# Antibody Fv design against the mRNA interferase YafO

Target, YafO (residues given without a prefix): MTIEISINEDTRKDFIDDIFLRHPELEKSIIQDFYRYKVTGELPSYFGTDVAYTEPHAAIKAGLMHIHLKFPPDCFPENLPQSDRKCKMGDPEKDACLVYVQGELYENKYSILGILNPDAHAMARDKNIMSYLSRMAQKFRDEN

Starting Fv (heavy chain H: and light chain L:, each numbered sequentially): VH: QVQLQESGPGLVKPSQTLSLTCSFSGFSNTNSYYADGWIRQPSGKGLEWLAYILMSGYIVYNPSLKSRLTISKDTSKNQVSLKITSVTAADTAVYFCARETPIGLEYWGQGTLVTVSS VL: DIQMTQSTSSLSASVGDRVTITCRASQRIDYSVAWYQQKPGKAVKLLIYYVKQLLSGVPSRFSGSGSGTDYTLTISSLQQEDFATYFCQQNKGDVITFGQGTKLEIK

The predicted pose of the binder on its target:
Amino acid sequence: MTIEISINEDTRKDFIDDIFLRHPELEKSIIQDFYRYKVTGELPSYFGTDVAYTEPHAAIKAGLMHIHLKFPPDCFPENLPQSDRKCKMGDPEKDACLVYVQGELYENKYSILGILNPDAHAMARDKNIMSYLSRMAQKFRDEN
Amino acid sequence: QVQLQESGPGLVKPSQTLSLTCSFSGFSNTNSYYADGWIRQPSGKGLEWLAYILMSGYIVYNPSLKSRLTISKDTSKNQVSLKITSVTAADTAVYFCARETPIGLEYWGQGTLVTVSS
Amino acid sequence: DIQMTQSTSSLSASVGDRVTITCRASQRIDYSVAWYQQKPGKAVKLLIYYVKQLLSGVPSRFSGSGSGTDYTLTISSLQQEDFATYFCQQNKGDVITFGQGTKLEIK
């Protein structure tokens, strides 16, 4: 099975580039690990729960998804089921997630919209951030 | 059709700088992730990875050669270049450029021989 | 850095033989293992990625397996065009390393 992964050109500057400056090795590893995860189901040790956003409505409509992240060498406990691998709100520096969307017409296509950190939970409550990410996710799905 | 074409000097004298260029053509999907890099193979020996440069411009070098390597890209010309300083006979090899996709080094050039000789 | 070792530098085999080429990593790796084929005067060719996934257009007689530190490439019924040098490769982390190569020769 072949998939296509892109880093979203509209959101990259605001929600990705700073993370890659702080963690330059992640640009390659996140793309390769996301690819392998979607193709094979193999769960990287630093990937957590993979779920849809349940608010705001625009995020639901756009199909906006997120994966809880640790930043290597930090990882989730090996025996913890994926559904329980969640970042805790009490430590903003360790509160991170990968935001992405799958294509509507082309289900083999994915756009990575952001890596939210620090305090990813707070960012997910920010109306301006979520409205923007939802609009860009909808744009991707409208084109794919 | 996808093509990668190496261009190099053929012959370089010891202590000089070896310069290589790879030209890319036929790639149409600009949304795909990739990293462009260089691999070399001395005669009768294995493959040695030298460097890659990501779409973002982030660079990784082989640690054993890092002090002598410079990789760069020119997106307007669809070219990636490699320089190796202070060459010796040990740098004589066939030099390949390659494009890495999320699955691996999917696209390779045919290679260009560089000989370091007095 | 993770080292990849192909302890066998050459193998002799006949058309129709089943051949296994092995590769050992210096530490556990996360299934980011690929296999490449090189023939004299030809571009290097990706065969297998993620340990066992065949690239489109690669014959089904090629297969990959392994986990942890030990990985194999198997050719189930060797064909004339399969005589070549085979390299394993890992790309976990920042650096790419290749095995030394295993040359498959006509017996």
């Amino acid at each position: 099975m072949t998939i296509e992964i892109s880093i979203n050109e509209d959101t990259r500057k605001d929600f990705i580039d700073d993370i890659f400056l702080r963690h330059p090795e992640l640009e390659k590893s996140i793309i390769q690990d996301f690819y392998r995860y979607k193709v094979t189901g193999e769960l990287p040790s630093y990937f957590g729960t993979d779920v849809a956003y349940t608010e705001p409505h625009a995020a639901i409509k756009a199909g906006l998804m997120h994966i809880h992240l640790k930043f290597p060498p930090d990882c989730f406990p090996e025996n913890l089921p994926q559904s329980d691998r969640k970042c805790k709100m009490g430590d903003p520096e360790k509160d991170a997630c990968l935001v992405y969307v799958q294509g509507e017409l082309y289900e083999n296509k994915y756009s990575i919209l952001g890596i939210l950190n620090p305090d990813a939970h707070a960012m997910a409550r920010d109306k301006n951030i979520m409205s923007y990410l939802s609009r860009m996710a909808q744009k991707f799905r409208d084109e794919n | 059709q996808v093509q990668l074409q190496e261009s190099g000097p053929g012959l370089v004298k010891p202590s000089q700088t070896l310069s290589l260029t790879c030209s890319f053509s036929g790639f149409s999907n600009t949304n795909s992730y990739y990293a462009d890099g260089w691999i070399r193979q001395p005669s009768g020996k294995g493959l040695e990875w030298l460097a890659y440069i990501l779409m973002s411009g982030y660079i990784v070098y082989n640690p054993s050669l890092k002090s002598r390597l410079t990789i760069s890209k020119d997106t307007s010309k669809n070219q990636v270049s490699l320089k190796i300083t202070s060459v010796t006979a040990a740098d004589t090899a066939v030099y390949f450029c390659a494009r890495e996709t999320p699955i691996g080094l999917e696209y390779w050039g045919q290679g260009t021989l560089v000989t370091v000789s007095s | 850095d993770i080292q990849m070792t192909q302890s066998t530098s050459s193998l002799s085999a006949s058309v129709g033989d089943r051949v296994t080429i092995t590769c050992r990593a210096s530490q556990r790796i996360d299934y980011s293992v690929a296999w490449y084929q090189q023939k004299p005067g030809k571009a290097v060719k990706l065969l297998i990625y993620y340990v066992k996934q065949l690239l489109s257009g690669v014959p089904s007689r090629f297969s990959g397996s392994g986990s942890g530190t030990d990985y194999t490439l198997t050719i189930s019924s060797l064909q004339q065009e399969d005589f070549a040098t085979y390299f394993c490769q890992q790309n976990k982390g920042d650096v790419i390393t290749f095995g030394q190569g295993t040359k498959l020769e006509i017996k």

All structures and binding outcomes described here were computed, not measured.

## Round 1: H:Asn31Ser and H:Glu100Gln

With H:Asn31Ser and H:Glu100Gln, predicted binding was much weaker than for the starting design, which remained the current lead. H:Asn31 in CDR-H1 had rested against Ser6, while H:Glu100 in CDR-H3 had formed a salt bridge with Lys28 and a hydrogen bond to Gln32. The variant could not be placed reliably on the target. Glutamine can hydrogen-bond but cannot balance a lysine's charge, a plausible cause, although the serine may also have contributed.

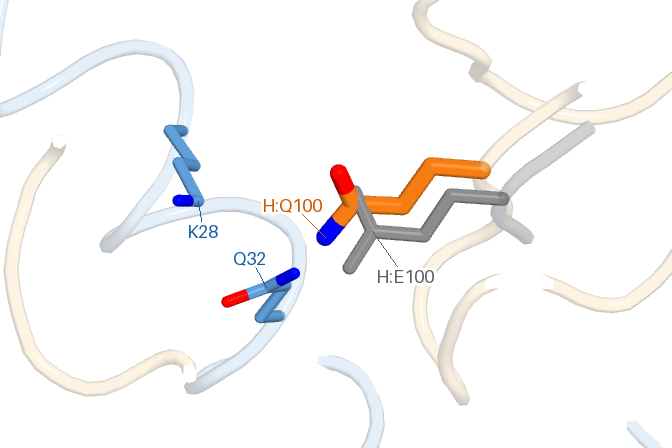
H:Glu100Gln is shown with Lys28 and Gln32, with the old side chain in gray, the new one in orange and target residues in blue. Only one of the repeated predictions is pictured each time, with dashes for its possible hydrogen bonds; a bond that most other predictions lack is treated as absent in the text.

## Round 2: H:Asn31Val and H:Ile103Gln

The pair H:Asn31Val and H:Ile103Gln was predicted to be strongly deleterious and was dropped. A branched hydrocarbon replaced the amide beside Ser6, and a polar amide replaced the CDR-H3 isoleucine that had lain against Tyr35. No dependable model of the complex emerged, but either replacement could have spoiled a local match in polarity.

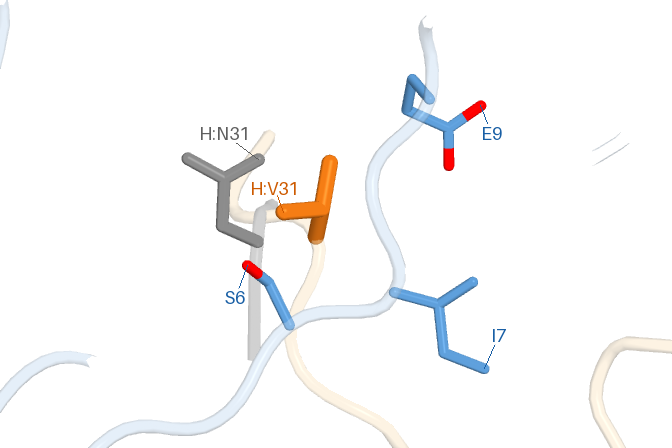
H:Asn31Val is shown beside Ser6, Ile7 and Glu9 of the target.

## Round 3: H:Tyr52Gln and H:Ser56Tyr

The variant carrying H:Tyr52Gln and H:Ser56Tyr was expected to be a much weaker binder, so the starting design stood. In CDR-H2, H:Tyr52 had leaned on Lys28 and hydrogen-bonded to it, and H:Ser56 had hydrogen-bonded to Glu27. The new binding arrangement was uncertain. Glutamine offers less packing surface than a ring, and tyrosine may have been too long to reproduce the serine's bond.

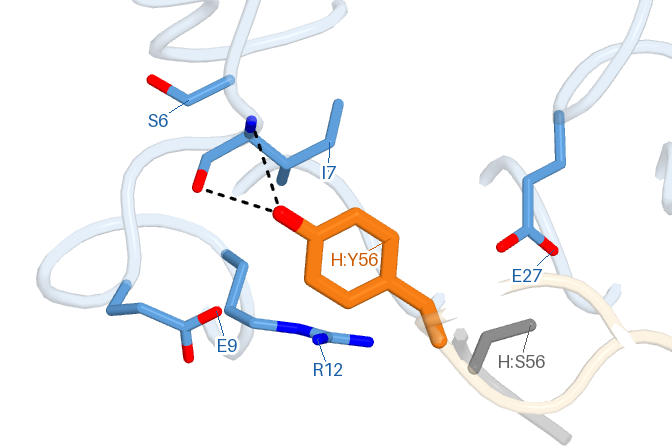
H:Ser56Tyr is shown with target residues including Glu9, Arg12 and Glu27.

## Round 4: H:Pro102Val and H:Gly104Pro

Predicted affinity was higher with H:Pro102Val and H:Gly104Pro, and this CDR-H3 variant became the current lead. H:Pro102 had packed against Tyr35; valine kept that contact and also reached Ile5, a suitably hydrophobic partner. H:Gly104 had made no lasting contact, and its proline successor only grazed Gln32.

Other residues gained interactions too. H:Tyr33 settled against Gln32, the backbone of H:Thr101 hydrogen-bonded to the same glutamine, and L:Tyr49 hydrogen-bonded to Tyr35. Because proline restricts the backbone, moving it along the loop may have favored a better-fitting shape, though neither replacement was tested alone.

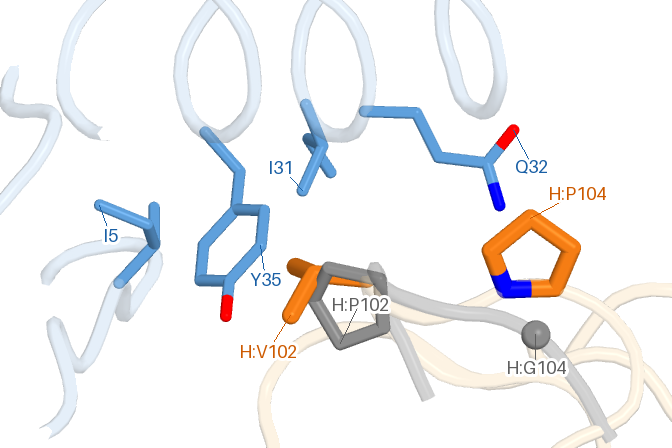
H:Pro102Val and H:Gly104Pro are shown with the target's Ile5, Ile31, Gln32 and Tyr35.

## Round 5: H:Met55Leu and L:Tyr31Trp

An Fv with H:Met55Leu and L:Tyr31Trp was predicted to bind worse than the current lead and was set aside. Leucine, like methionine, only brushed Arg12 and Glu27 from CDR-H2. In CDR-L1, L:Tyr31 had packed against Arg36 and Glu42 and hydrogen-bonded to the latter. Tryptophan retained only Arg36, and L:Gln53 lost its contact with Val39. The larger ring probably could not substitute for a hydroxyl placed beside the carboxylate.

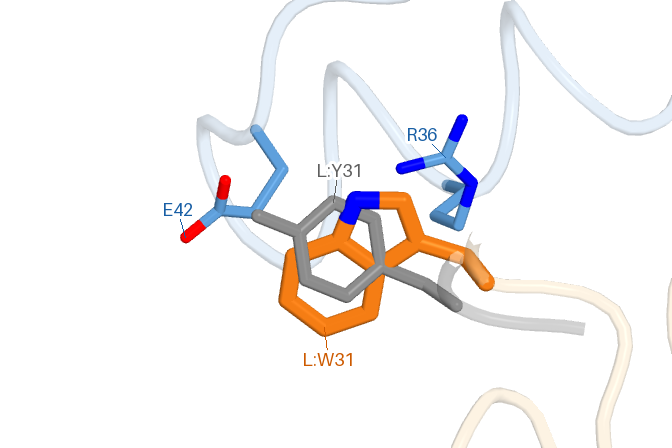
L:Tyr31Trp is shown with Arg36 and Glu42 of the target.

## Round 6: H:Ser32Met and H:Tyr58Ile

Combining H:Ser32Met with H:Tyr58Ile lowered predicted affinity, and neither was kept. H:Ser32 in CDR-H1 had lightly touched Ser6, whereas methionine found no consistent partner. In CDR-H2, isoleucine packed against Pro24 as H:Tyr58 had. These contacts left the decline largely unexplained, although a flat aromatic face often suits proline better than a branched chain does.

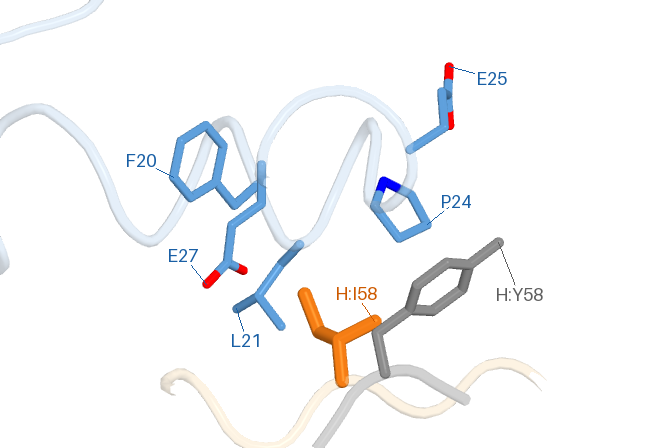
H:Tyr58Ile is shown with target residues including Leu21, Pro24 and Glu25.

## Round 7: H:Thr30Tyr, H:Tyr33Asn and H:Leu54Ile

Together, H:Thr30Tyr, H:Tyr33Asn and H:Leu54Ile made predicted binding much weaker, leaving the current lead in place. H:Thr30 had had no stable contact and H:Leu54 had rested on Glu27, but H:Tyr33 in CDR-H1 had spread across Glu27, Lys28, Ile31 and Gln32 on a target helix. Asparagine is too small to cover that surface, making it the likeliest cause, though the variant gave no trustworthy structure to check.

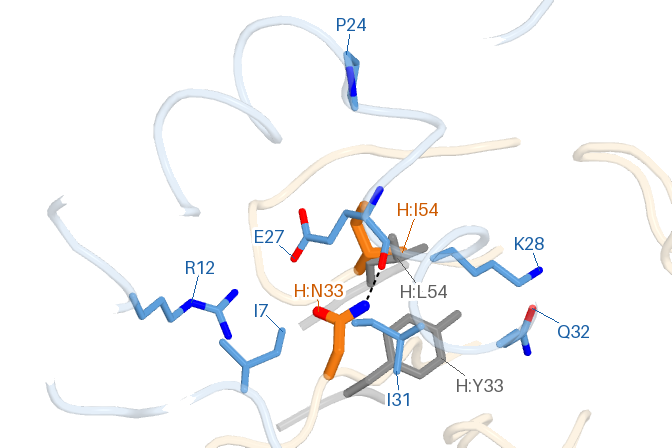
H:Tyr33Asn and H:Leu54Ile are shown with target residues including Glu27, Lys28, Ile31 and Gln32.

## Round 8: H:Tyr52Phe and L:Asp30Lys

The replacements H:Tyr52Phe and L:Asp30Lys were jointly predicted to be deleterious and were discarded. In the current lead, H:Tyr52 only skimmed Lys28, as L:Asp30 in CDR-L1 did Arg36. Neither new residue held a contact. Such marginal interactions offered little explanation, but removing a hydroxyl near lysine or putting positive charge near arginine could have been unfavorable.

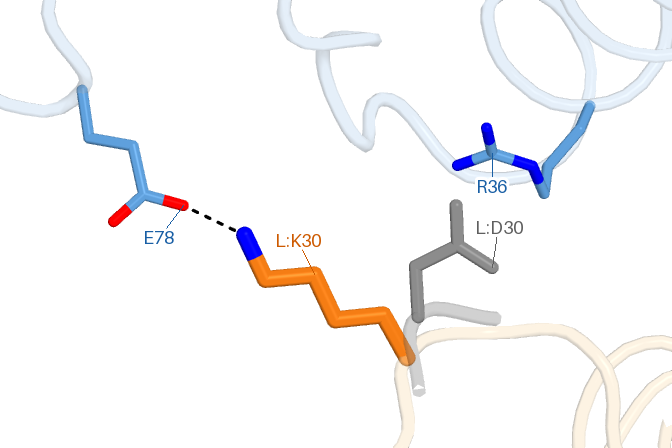
L:Asp30Lys is shown with the target's Arg36 and Glu78.

## Round 9: L:Asp30Tyr and L:Gln53Val

L:Asp30Tyr with L:Gln53Val was expected to give a weaker binder, and the current lead was retained. The tyrosine traded a faint contact with Arg36 for faint ones with Glu42 and Glu78, while neighboring L:Tyr31 stopped packing against Glu42. In CDR-L2, L:Gln53 had spanned Val39 and Thr40, but valine reached only Val39. Both the shorter reach and the disturbance in CDR-L1 may have mattered.

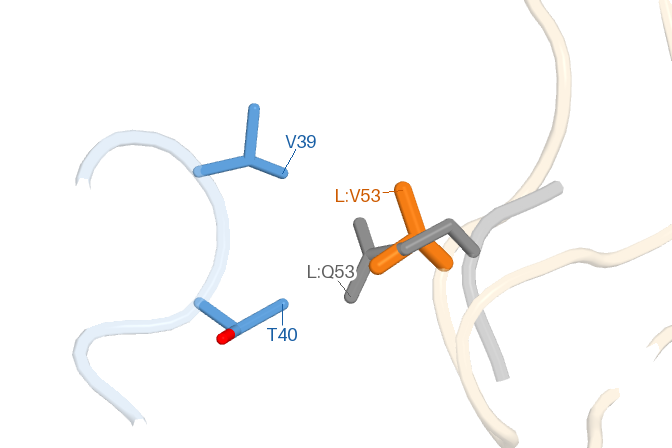
L:Gln53Val is shown beside Val39 and Thr40 of the target.

## Round 10: H:Ser32Ala and L:Asp94Tyr

With H:Ser32Ala and L:Asp94Tyr, the Fv was predicted to bind better and became the current lead. Where serine had only grazed Ser6, alanine packed against Ile5, consistent with a methyl group suiting that nonpolar strand residue. In CDR-L3, L:Asp94 had hardly met Glu25, whereas tyrosine lay against it, presumably adding contact surface while relieving repulsion between like charges. The separate contributions could not be resolved.

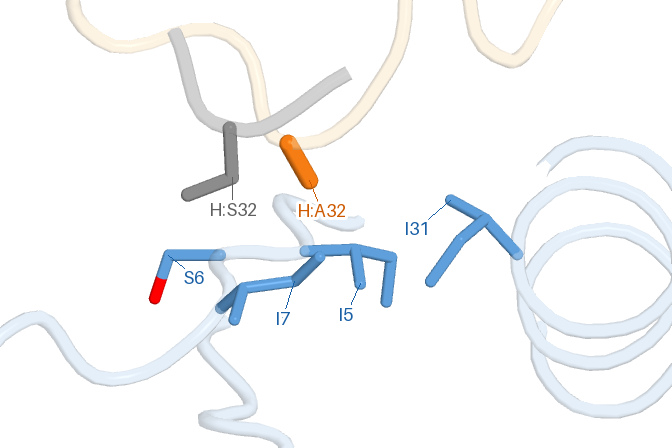
H:Ser32Ala is shown with the target's Ile5, Ser6, Ile7 and Ile31.

## Round 11: H:Ala32Ser and L:Asn91Asp

Predicted affinity was lower after H:Ala32Ser and L:Asn91Asp, so neither was carried forward. Restoring serine loosened the packing against Ile5. In CDR-L3, the hydrogen bond from L:Asn91 to Lys28 became a salt bridge, while the backbone of H:Ser56 lost its bond to Glu27. With H:Glu100 already pairing with Lys28, another carboxylate may have gained too little to repay the cost of shedding water. The serine could equally have been responsible.

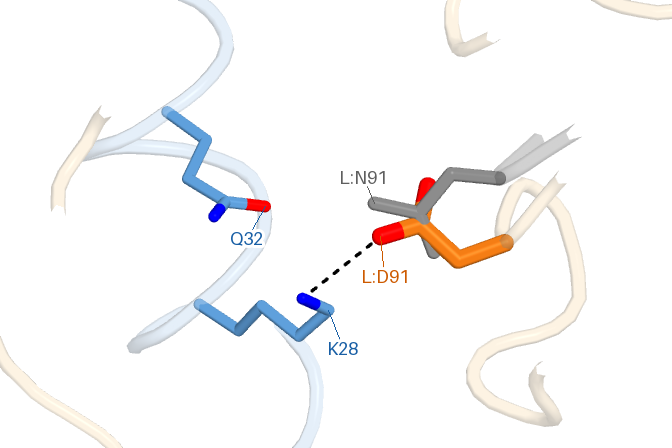
L:Asn91Asp is shown with Lys28 and Gln32 of the target.

## Round 12: H:Thr30Ile, L:Val33Leu and L:Ile96Trp

The set H:Thr30Ile, L:Val33Leu and L:Ile96Trp was predicted to be beneficial, and all three entered the current lead. None of the old residues had engaged the target consistently. Of the new ones, only L:Trp96 in CDR-L3 reached it, just brushing Lys28, and H:Tyr52 lost packing against that lysine. Direct contacts therefore did not explain the gain. Larger hydrophobic side chains may have supported the binding loops from within the Fv.

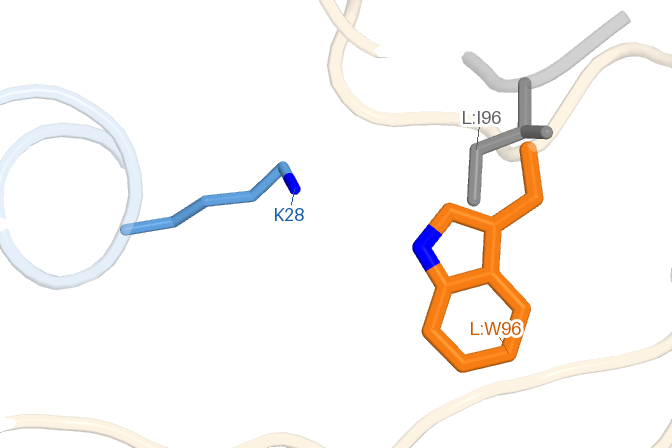
L:Ile96Trp is shown beside the target's Lys28.

## Round 13: H:Glu100Arg and L:Tyr50Lys

Introducing H:Glu100Arg and L:Tyr50Lys gave a far lower predicted affinity, and both were rejected. H:Glu100 had engaged Lys28 and Gln32, and L:Tyr50 in CDR-L2 had lain against Tyr35 and Arg36. No reliable bound structure was obtained. Each replacement put positive charge near a basic target residue, so repulsion probably compounded the loss of the salt bridge and the aromatic packing.

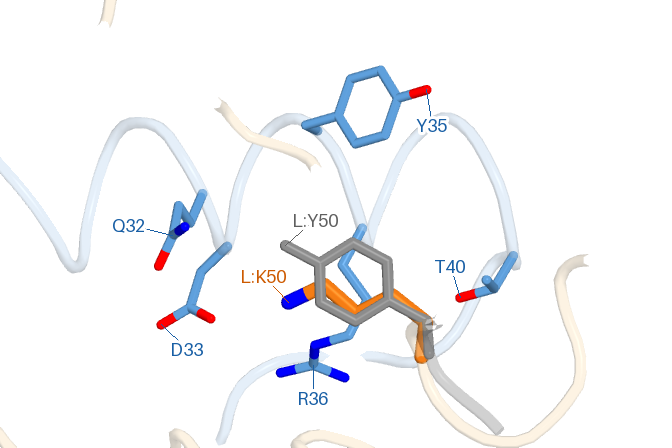
L:Tyr50Lys, overlaid on the earlier design's pose, is shown with target residues including Tyr35 and Arg36.

## Round 14: H:Ala32Tyr, H:Tyr52Asp and L:Asp30Leu

The variant with H:Ala32Tyr, H:Tyr52Asp and L:Asp30Leu was predicted to bind much worse and was not adopted. H:Ala32 had fitted against Ile5 and Ser6, but tyrosine, perhaps too bulky, only skimmed Ile5. Leucine packed against Glu42 in place of the backbone hydrogen bond from L:Asp30 to Arg36.

H:Asp52 turned a marginal contact with Lys28 into a salt bridge, and H:Leu54 also reached the lysine, but H:Tyr33 and L:Asn91 lost their interactions with it. H:Asn31 gained packing and a hydrogen bond with Glu9. As in round 11, an added salt bridge to Lys28 accompanied weaker predicted binding, here possibly because it displaced existing partners.

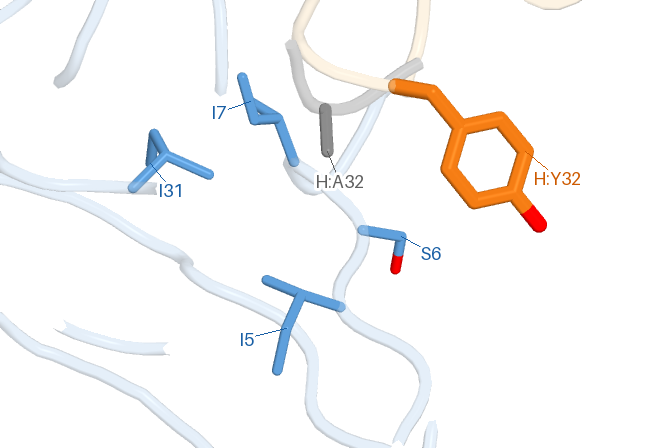
H:Ala32Tyr is shown with Ile5, Ser6, Ile7 and Ile31 of the target.

## Round 15: H:Tyr33Gly and H:Pro104Gly

Predicted binding was far weaker with H:Tyr33Gly and H:Pro104Gly, and the current lead stood. Neither glycine held a contact, so the tyrosine's packing across Glu27, Lys28, Ile31 and Gln32 vanished, along with the proline's light touch on Gln32. H:Ala32 also left Ile5 and Ser6, and L:Asp30 lost its backbone bond to Arg36.

CDR-H1 appeared to shift, with H:Asn29 hydrogen-bonding to Glu9, H:Ile30 meeting Glu4 and H:Asn31 bonding to the backbone of Ile3. These gains apparently could not offset the missing ring and the flexibility that glycine brings.

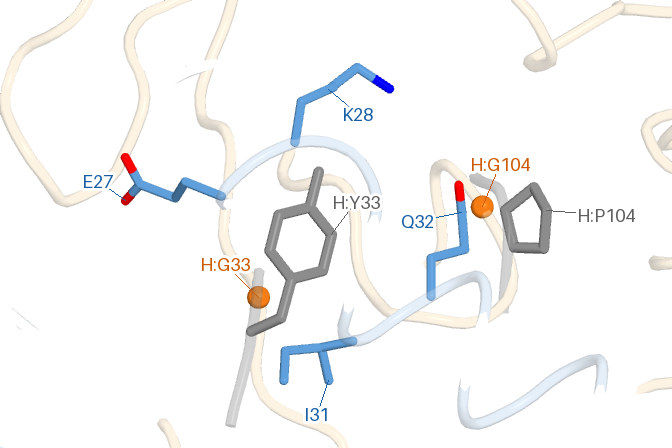
H:Tyr33Gly and H:Pro104Gly are shown with the target's Glu27, Lys28, Ile31 and Gln32.

## The final design

The best design was the lead from round 12, which combined H:Thr30Ile, H:Ser32Ala, H:Pro102Val, H:Gly104Pro, L:Val33Leu, L:Asp94Tyr and L:Ile96Trp. It was expected to be a much stronger binder than the starting Fv, and its interface was modelled with confidence.

Final Fv: VH: QVQLQESGPGLVKPSQTLSLTCSFSGFSNINAYYADGWIRQPSGKGLEWLAYILMSGYIVYNPSLKSRLTISKDTSKNQVSLKITSVTAADTAVYFCARETVIPLEYWGQGTLVTVSS VL: DIQMTQSTSSLSASVGDRVTITCRASQRIDYSLAWYQQKPGKAVKLLIYYVKQLLSGVPSRFSGSGSGTDYTLTISSLQQEDFATYFCQQNKGYVWTFGQGTKLEIK

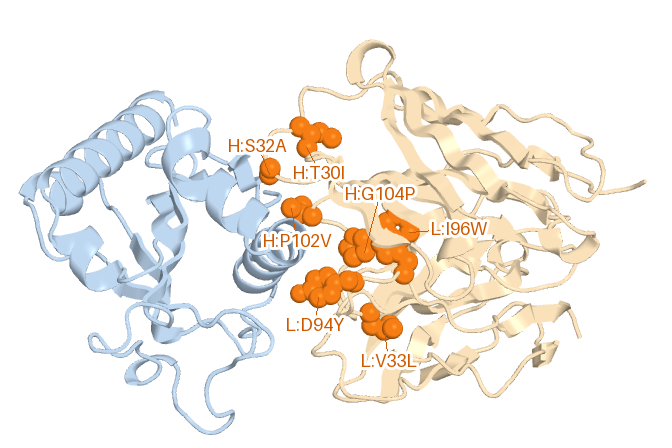
The final complex is shown with YafO in pale blue, the Fv in pale orange and side chains that differ from the start as orange spheres.

## What YafO asked of a binder

The predictions favored an interface centered on the helical stretch from Pro24 to Thr40. At its core were a broad aromatic ring at H:Tyr33 and, facing Lys28 and Gln32, an acid at H:Glu100 with a neutral amide at L:Asn91. Hydrophobic H:Val102 and H:Ile103 joined aromatic L:Tyr50 around Tyr35, with H:Pro104 possibly shaping the loop.

At one end, the favored design set H:Tyr58 on Pro24 and L:Tyr94 on Glu25, with H:Leu54 and the small hydroxyl side chain of H:Ser56 at Glu27. At the other, L:Tyr31 met Glu42 and the long L:Gln53 spanned Val39 and Thr40. The strand from Ile5 to Ile7 was served by polar H:Asn31 and small, nonpolar H:Ala32.

Because replacements came in groups, each positional preference remained an inference. Overall, the predictions disfavored variants that shrank H:Tyr33, put bulk at H:Ala32, replaced H:Tyr52 or removed the charge of H:Glu100. They also weighed against positive charge near Lys28 or Arg36, and against crowding further acids around an already paired Lys28.